Mutating a nanobody against a TetR family regulator

The starting design is a 114-residue nanobody set against a mostly helical surface of a TetR family regulatory protein from Actinomycetes. Everything here about structure and binding is computed, and none of it comes from an assay.

Target: MNEHAEGSSTRRKLLDAARSEFAENGIAGGRVNRIAERAGVNKERIYGYFGSKEKLFDAVIMEALTELGQAHPLTQETDLDEYIGAVFDFHRARPDLLRLLMWESLHYRKEDLPSDEARSQVYLDKVQSLAQLIGREADARTAISLFSLIGIAAWPSTVPQLLTMVTGGTEPAVDEATLRASIIELGKRAIGA

Starting nanobody: QVQLQESGGGLVQAGGSLRLSCAASGSISSNNSMGWYRQAPGKQREFVAISYNAFTAYAGSVKGRFTISRDNAKNTVYLQMNSLEPEDTAVYYCNVAKGYIQYWGQGTQVTVSA

Folding the sequences together gives this model.
């Protein structure tokens, strides 16, 4: 067995096990023993590869954000309707990302949030692309617009209980296709306004 | 509780095609996402494609060349890979998401020669 291939495989197994554990239980509720057991490795490998449970969580969330970016790139040639719809659909398909973000938000105080230049650069690039798409400067307004656009698309998956309460009395009942179309329209209007 | 077995990998010349299959054991439904990821030597594993109900998505590098499909009666997801390039050389992994839990296959090697 190639030691480099085995080390790469072990790190991979730990990340995959940790992603599921943290999405389900949070950082505080996540157990190093369960992660190690699920990965089929000794728990000291977690500390060897990552240094701490919190650093393991940070690696998990960076990988999850990279995955989102790969699935729905935002470039100057992107169809904005298609982008908003894809962000909505992806969070329906992969609810673990929003869960991990919520756990991160609940766990860290604002001043204690981990600094991560790679995470920041991904969003800087997306802000630049959005600015080009809508014919504006890549400034704070555009950054807030991107943040809000992603938020509009993710909101139904973030608080589905609130969605149910707000729409539960409508006629006709709201189905997924109607919700999706409304989310796209709202997101576009928010940018255009 | 979900076990995944990939098949269909192999060696192919650039421009060729391969079809990967992944059979899932255990209880899954169309409301569980199934997808494909890949990892080239020395690189991080990257997203390739996902299927969830009527929604599909592809990484930009494979869009137009790869097609994901699934047979829910057989709990099987497929990846049709056309116009293969040497850059597509990787171990391809099947993935199922049931809520917050991810399940992964062992991987199948795809090698695309120039």
């Amino acid at each position: 067995m190639n030691e480099h291939a085995e080390g790469s495989s072990t790190r991979r197994k730990l990340l995959d096990a940790a992603r599921s554990e943290f999405a389900e239980n949070g950082i505080a509720g996540g157990r190093v023993n369960r992660i190690a057991e699920r990965a089929g490795v000794n728990k000291e490998r977690i500390y060897g590869y990552f240094g701490s449970k919190e650093k393991l969580f940070d690696a998990v969330i960076m990988e999850a954000l990279t995955e989102l970016g790969q699935a729905h790139p935002l470039t100057q040639e992107t169809d904005l309707d298609e982008y908003i719809g894809a962000v909505f659909d992806f969070h329906r398909a992969r609810p673990d990302l929003l869960r991990l973000l919520m756990w991160e938000s609940l766990h860290y105080r604002k001043e204690d949030l981990p600094s991560d230049e790679a995470r920041s650069q991904v969003y800087l690039d997306k802000v630049q692309s959005l600015a080009q798409l809508i014919g504006r400067e890549a400034d704070a307004r555009t950054a807030i617009s991107l943040f809000s656009l992603i938020g509009i698309a993710a909101w139904p998956s973030t608080v589905p209980q609130l969605l149910t309460m707000v729409t539960g009395g409508t006629e006709p009942a709201v189905d997924e296709a109607t919700l999706r179309a409304s989310i796209i329209e709202l997101g576009k209007r928010a940018i255009g306004a | 509780q979900v076990q995944l077995q990939e098949s269909g990998g192999g060696l192919v010349q650039a421009g060729g095609s391969l079809r990967l299959s992944c059979a899932a054991s255990g209880s899954i439904s169309s409301n569980n996402s199934m997808g494909w990821y890949r990892q080239a030597p020395g690189k991080q594993r990257e997203f390739v494609a996902i299927s969830y109900n009527a929604f599909t998505a592809y990484a930009g590098s494979v869009k137009g060349r790869f097609t994901i499909s699934r047979d829910n009666a057989k709990n099987t997801v497929y990846l049709q890979m056309n116009s293969l390039e040497p850059e597509d050389t990787a171990v391809y992994y099947c993935n199922v998401a049931k809520g917050y839990i991810q399940y992964w296959g062992q991987g199948t090697q795809v090698t695309v020669s120039a």

Numbering runs sequentially along each chain, without an antibody scheme. The binder's CDR1 Ser33 and CDR2 Ile50, Tyr52 and Phe55 cover the target's Asp89 to Arg94 stretch. CDR3 Tyr100, Ile101 and Gln102 lie across the target's Ser20 to Glu24 and Arg94 to Arg99. Framework Tyr37 hydrogen-bonds to target Glu67 and Arg94, and Arg45 forms a salt bridge with target Asp16.

Mutations are always in the binder. Each candidate is compared with its parent, the best design so far.

The model suggests that Y52S with Q102N leaves affinity far lower. Asn102 keeps glutamine's hydrogen bonds to target Ser20, Arg94 and Asp96. Ser52, however, only grazes target Ala93, where tyrosine covered both it and Arg92, so the missing bulk is the likelier cause.

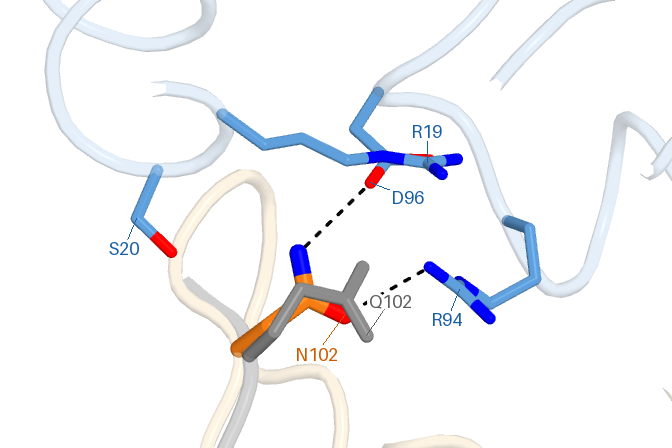
Q102N with target Arg19, Ser20, Arg94 and Asp96, showing the old side chain in gray, the new in orange and the target in blue. Throughout, dashed lines are the polar contacts of just the one model drawn; the text follows the consensus of the predictions, so the two can differ.

With Y52F and F55N, predicted affinity decreases. Phe52 preserves tyrosine's packing, but Asn55 hardly reaches target Asp89, whereas phenylalanine lay against Ala86, Asp89 and Phe90. A small amide probably covers this patch poorly.

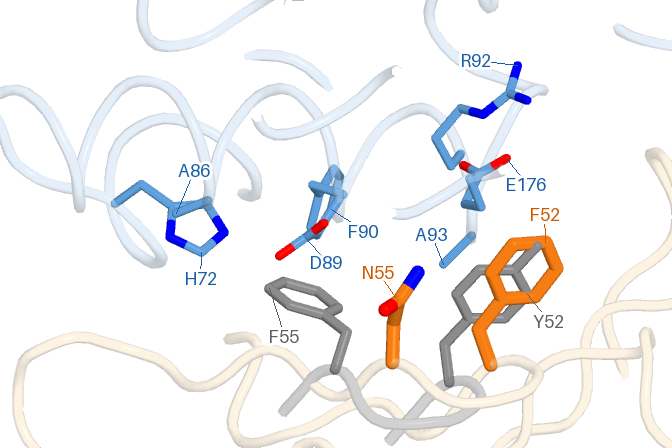
Y52F and F55N with target Ala86, Asp89, Phe90, Arg92 and Ala93.

Combining S33N, F55L and Y100R is expected to weaken the complex greatly. No reliable pose emerges, so the new contacts are unknown. Tyr100 had nestled among target Ala23, Glu24, Pro95 and Arg99. Arginine there might repel Arg99, but the other mutations could also be responsible.

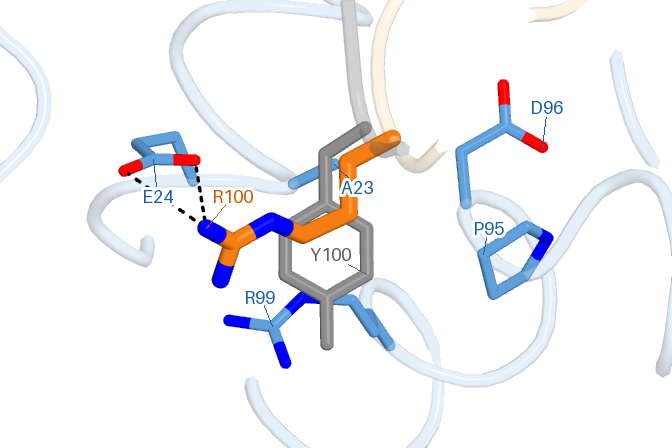
Y100R with target Ala23, Glu24, Pro95 and Arg99.

The candidate carrying Y52I, F55L and I101Q falls far short of the parent in predicted binding. Again the binder cannot be placed with confidence. Both CDR2 rings are gone, along with the isoleucine against target Glu24, and their effects cannot be separated.

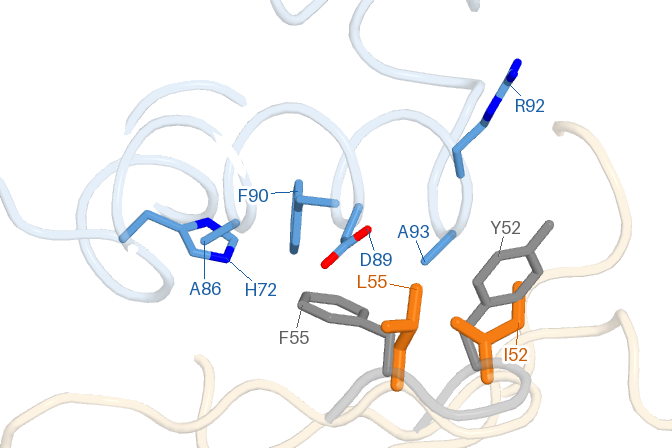
F55L and Y52I laid onto the parent's pose, with target Asp89, Phe90, Arg92 and Ala93.

The predicted effect of A57S with I101F is an improvement. In CDR2, Ser57 hydrogen-bonds to target His72, which alanine only brushed. Phe101 rests against target Ser20 and Arg38 in place of isoleucine's contact with Glu24, and a ring beside arginine can offer a cation-pi interaction. Either may help, and both carry forward. Binder Phe55 also shifts toward target Glu176 and Arg180.

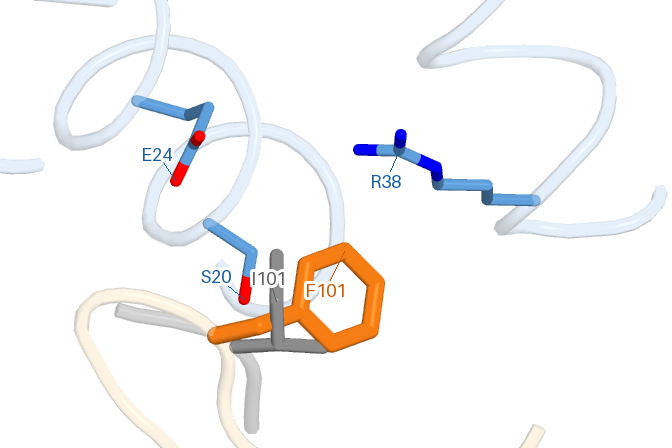
I101F with target Ser20, Glu24 and Arg38.

With S33Y, I50V and F101S, the modelled binder holds the target much less tightly. Tyr33 trades serine's hydrogen bond to the target's Ala93 backbone for one to Arg94. Val50 loses steady contact with both, and Ser101 barely reaches target Ser20 and Arg38. The lost packing plausibly outweighs anything tyrosine adds.

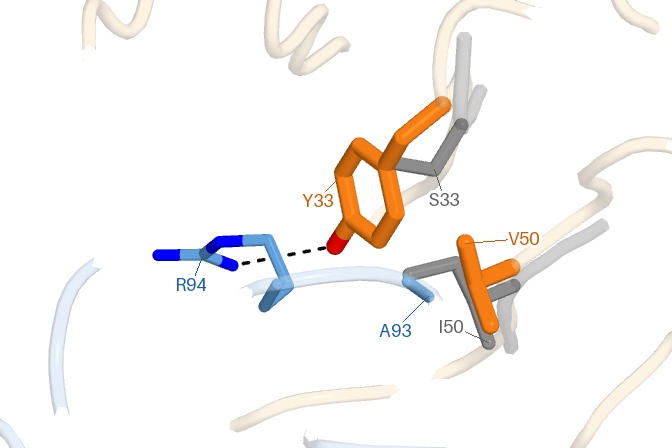
S33Y and I50V with target Ala93 and Arg94.

The model suggests that Y52K, S57A and F101I together lower affinity. Lys52 keeps target Ala93 but drops the packing and backbone hydrogen bond that this parent's tyrosine makes with Arg92. The reversions give up target His72 and Arg38, though Ala57 now meets Asp89 and Ile101 meets Glu24.

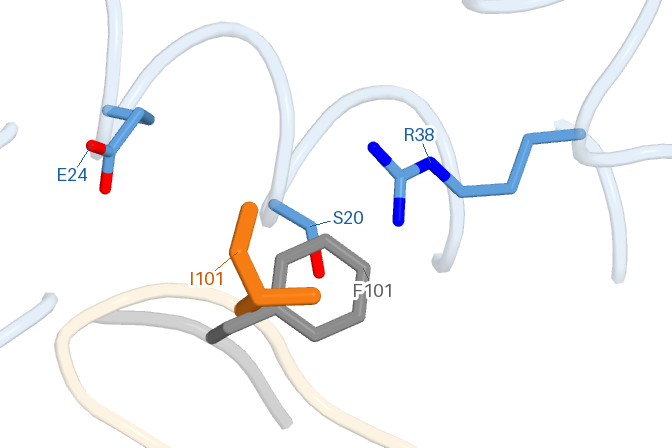
F101I with target Ser20, Glu24 and Arg38.

As a result of I50F and F55I, computed affinity increases. Phe50 spreads over target Asp89, Phe90 and Ala93, where isoleucine touched Ala93 and Arg94. Ile55 settles on target Asp89 instead of Glu176 and Arg180. Moving the ring may fit CDR2 better to this helix, and the pair joins the parent.

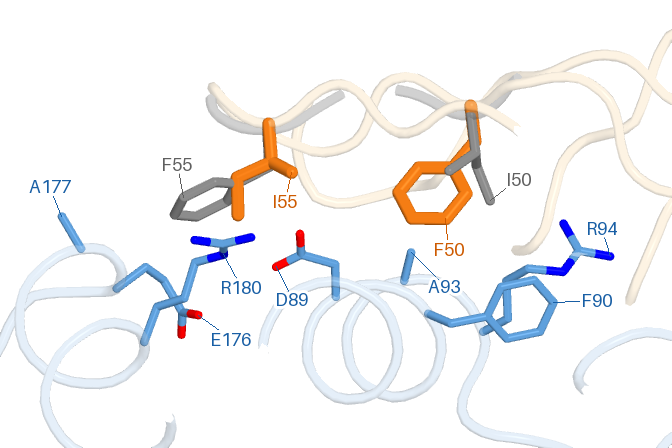
I50F and F55I with target Asp89, Phe90, Ala93, Arg94, Glu176 and Arg180.

Y52G with Y100Q is expected to weaken the complex sharply. Gly52 has no side chain to replace tyrosine on target Arg92 and Ala93. Gln100 retains target Ala23, Glu24 and Arg99 but loses Pro95, a natural partner for an aromatic ring. Both losses may matter.

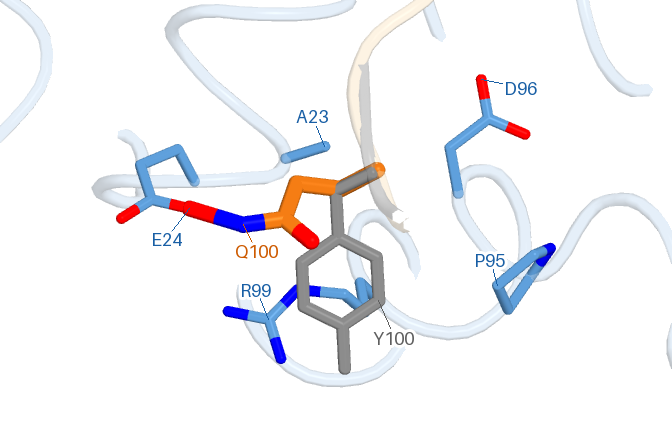
Y100Q with target Ala23, Glu24, Pro95 and Arg99.

F50L with F101L underperforms the parent in predicted binding. Leu50 contacts target Ala93 and Arg94 but misses Asp89 and Phe90. Leu101 keeps target Ser20 while losing Glu24 and Arg38. Leucine is still hydrophobic, so reach and shape seem to count too.

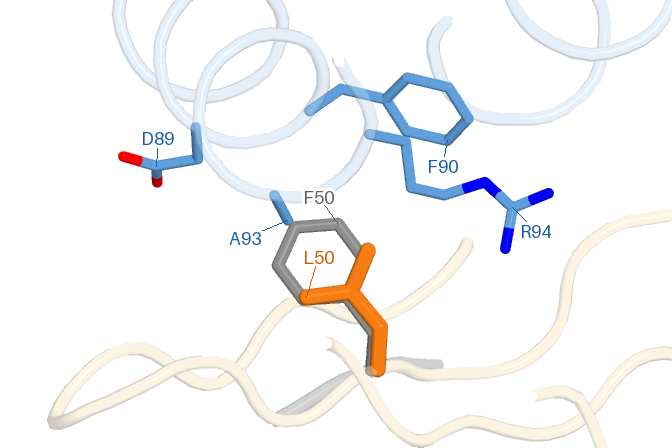
F50L with target Asp89, Phe90, Ala93 and Arg94.

The computed effect of F50I with Y52H is a reduction in binding. Ile50 likewise withdraws from target Asp89 and Phe90. His52 touches Ala93 but apparently cannot span the distance to the target's Arg92 backbone. Binder Ser33 regains its hydrogen bond to Ala93, which does not seem to compensate.

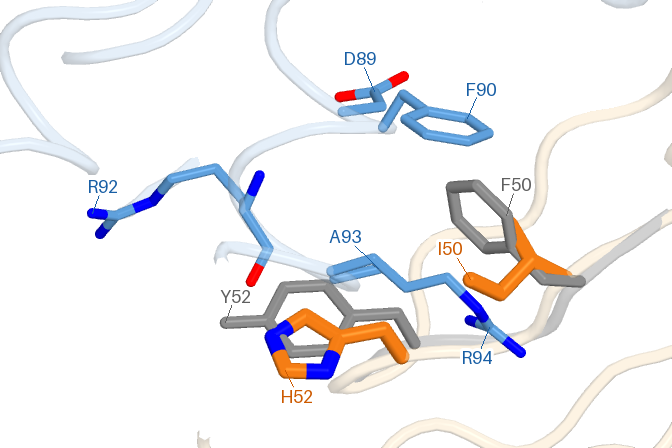
F50I and Y52H with target Asp89, Phe90, Arg92, Ala93 and Arg94.

With S57A and F101Y, the binder is predicted to bind less tightly. Ala57 loses the hydrogen bond to target His72 and finds no steady replacement. Tyr101 keeps phenylalanine's packing and adds a hydrogen bond to target Arg38. The contacts point to position 57, though the added hydroxyl could carry its own cost.

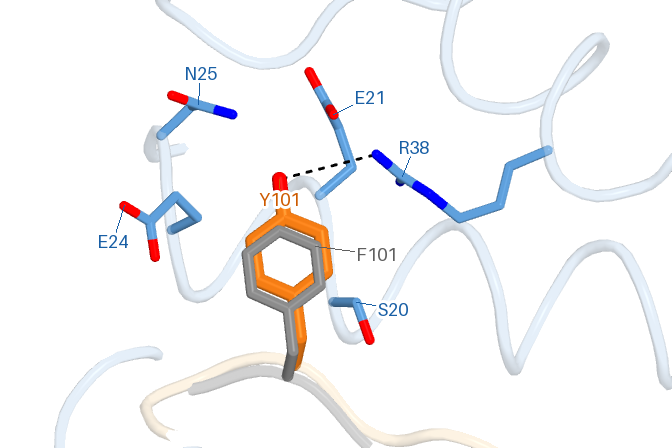
F101Y with target Ser20, Glu24 and Arg38.

The model suggests that Y52R, A97Q and Q102N together raise affinity. Arg52 keeps the hydrogen bond to the target's Arg92 backbone and packs against Ala93 and Pro95. In CDR3, alanine barely reached the target, but Gln97 lies against Pro95 and hydrogen-bonds to Asp96's backbone and side chain. Asn102 preserves glutamine's bonds, while Phe50 moves from target Asp89 and Phe90 to Arg94. Gln97 is a plausible source of the gain, although it is never tested alone. All three mutations carry forward.

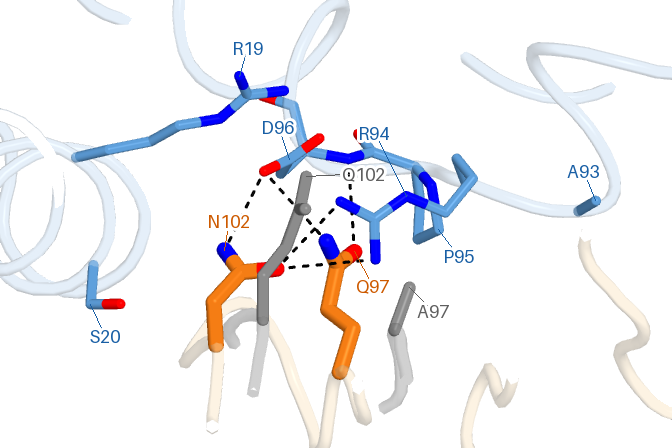
Q102N and A97Q with target Ser20, Arg94, Pro95 and Asp96.

With F50I and N102L, predicted affinity falls. Ile50 still touches target Arg94. Leu102 keeps the backbone hydrogen bond to target Ser20 and packs against Arg19 and Arg94, but cannot make the amide's bonds to Arg94 and Asp96. That charged pair probably prefers a polar neighbor.

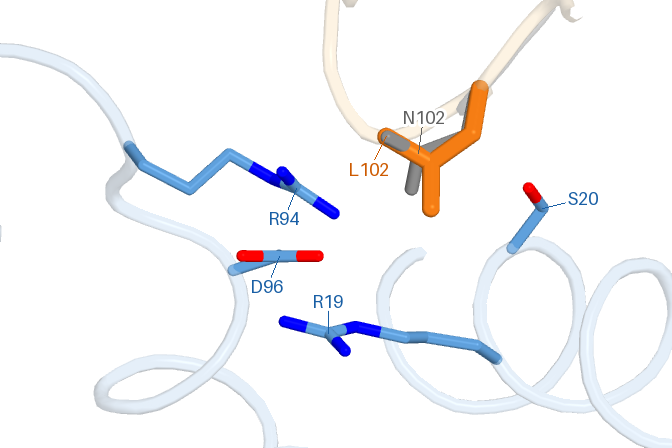
N102L with target Arg19, Ser20, Arg94 and Asp96.

I55Q with F101L is expected to weaken the complex substantially. Gln55 hydrogen-bonds to target Asp89 but gives up isoleucine's packing, in this parent against Arg92, Ala93 and Glu176. Leu101 again loses target Glu24 and Arg38. A new hydrogen bond seems poor payment for that much surface.

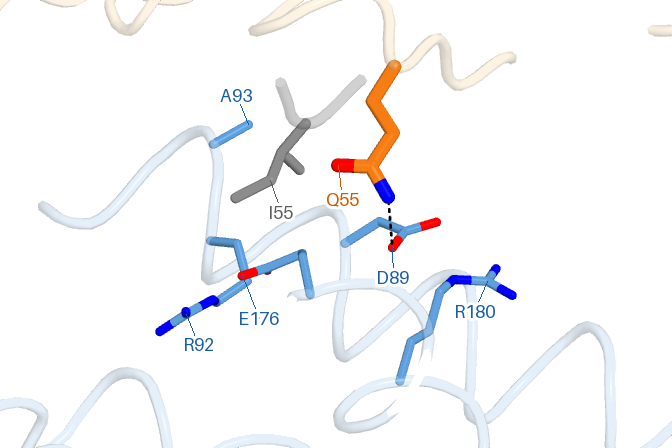
I55Q with target Asp89, Arg92, Ala93 and Glu176.

F50Y with F101Y trails the parent badly in predicted binding. Tyr50 leaves target Arg94 and hydrogen-bonds to the Phe90 backbone. Tyr101 keeps its packing but loses the backbone hydrogen bond to target Glu24. The pose shifts, and framework Tyr37 and Phe47 lose packing, suggesting that one or both hydroxyls are hard to accommodate.

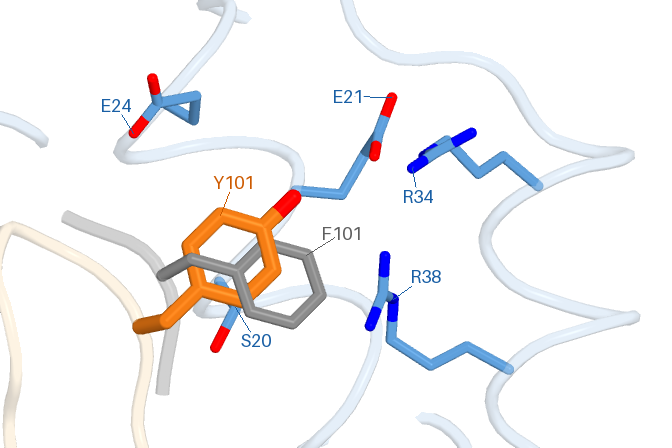
F101Y with target Ser20, Glu24 and Arg38.

The best design overall carries I50F, Y52R, F55I, A57S, A97Q, I101F and Q102N. Its modelled interface is confident, and its predicted binding is far better than the start's.

Final nanobody: QVQLQESGGGLVQAGGSLRLSCAASGSISSNNSMGWYRQAPGKQREFVAFSRNAITSYAGSVKGRFTISRDNAKNTVYLQMNSLEPEDTAVYYCNVQKGYFNYWGQGTQVTVSA

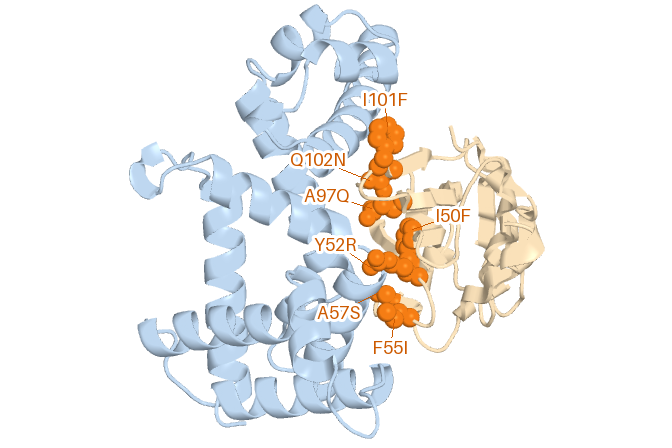
The final complex, with the target pale blue, the binder pale orange and side chains that differ from the start as orange spheres.

The predictions favor a binder that covers the target's Arg92 to Asp96 stretch while reaching across to Ser20, Glu24 and Arg38. In CDR2, that means phenylalanine at 50, hydrophobic packing such as isoleucine's at 55, and a side chain at 52 that reaches the target's Arg92 backbone, as arginine and tyrosine do. Serine is favored at 57, although it ends up against target Asp89 rather than bonded to His72. In CDR3, the predictions favor amides at 97 and 102 around target Asp96, tyrosine at 100 against Pro95, and phenylalanine at 101 against Arg38. Framework Tyr37 and Arg45 keep their polar contacts but are never varied.

The predictions disfavor small residues at 52, amides at 55, leucine at 102, and either smaller side chains or tyrosine at 50 and 101. Every candidate changes several positions, so these preferences are inferred from combinations.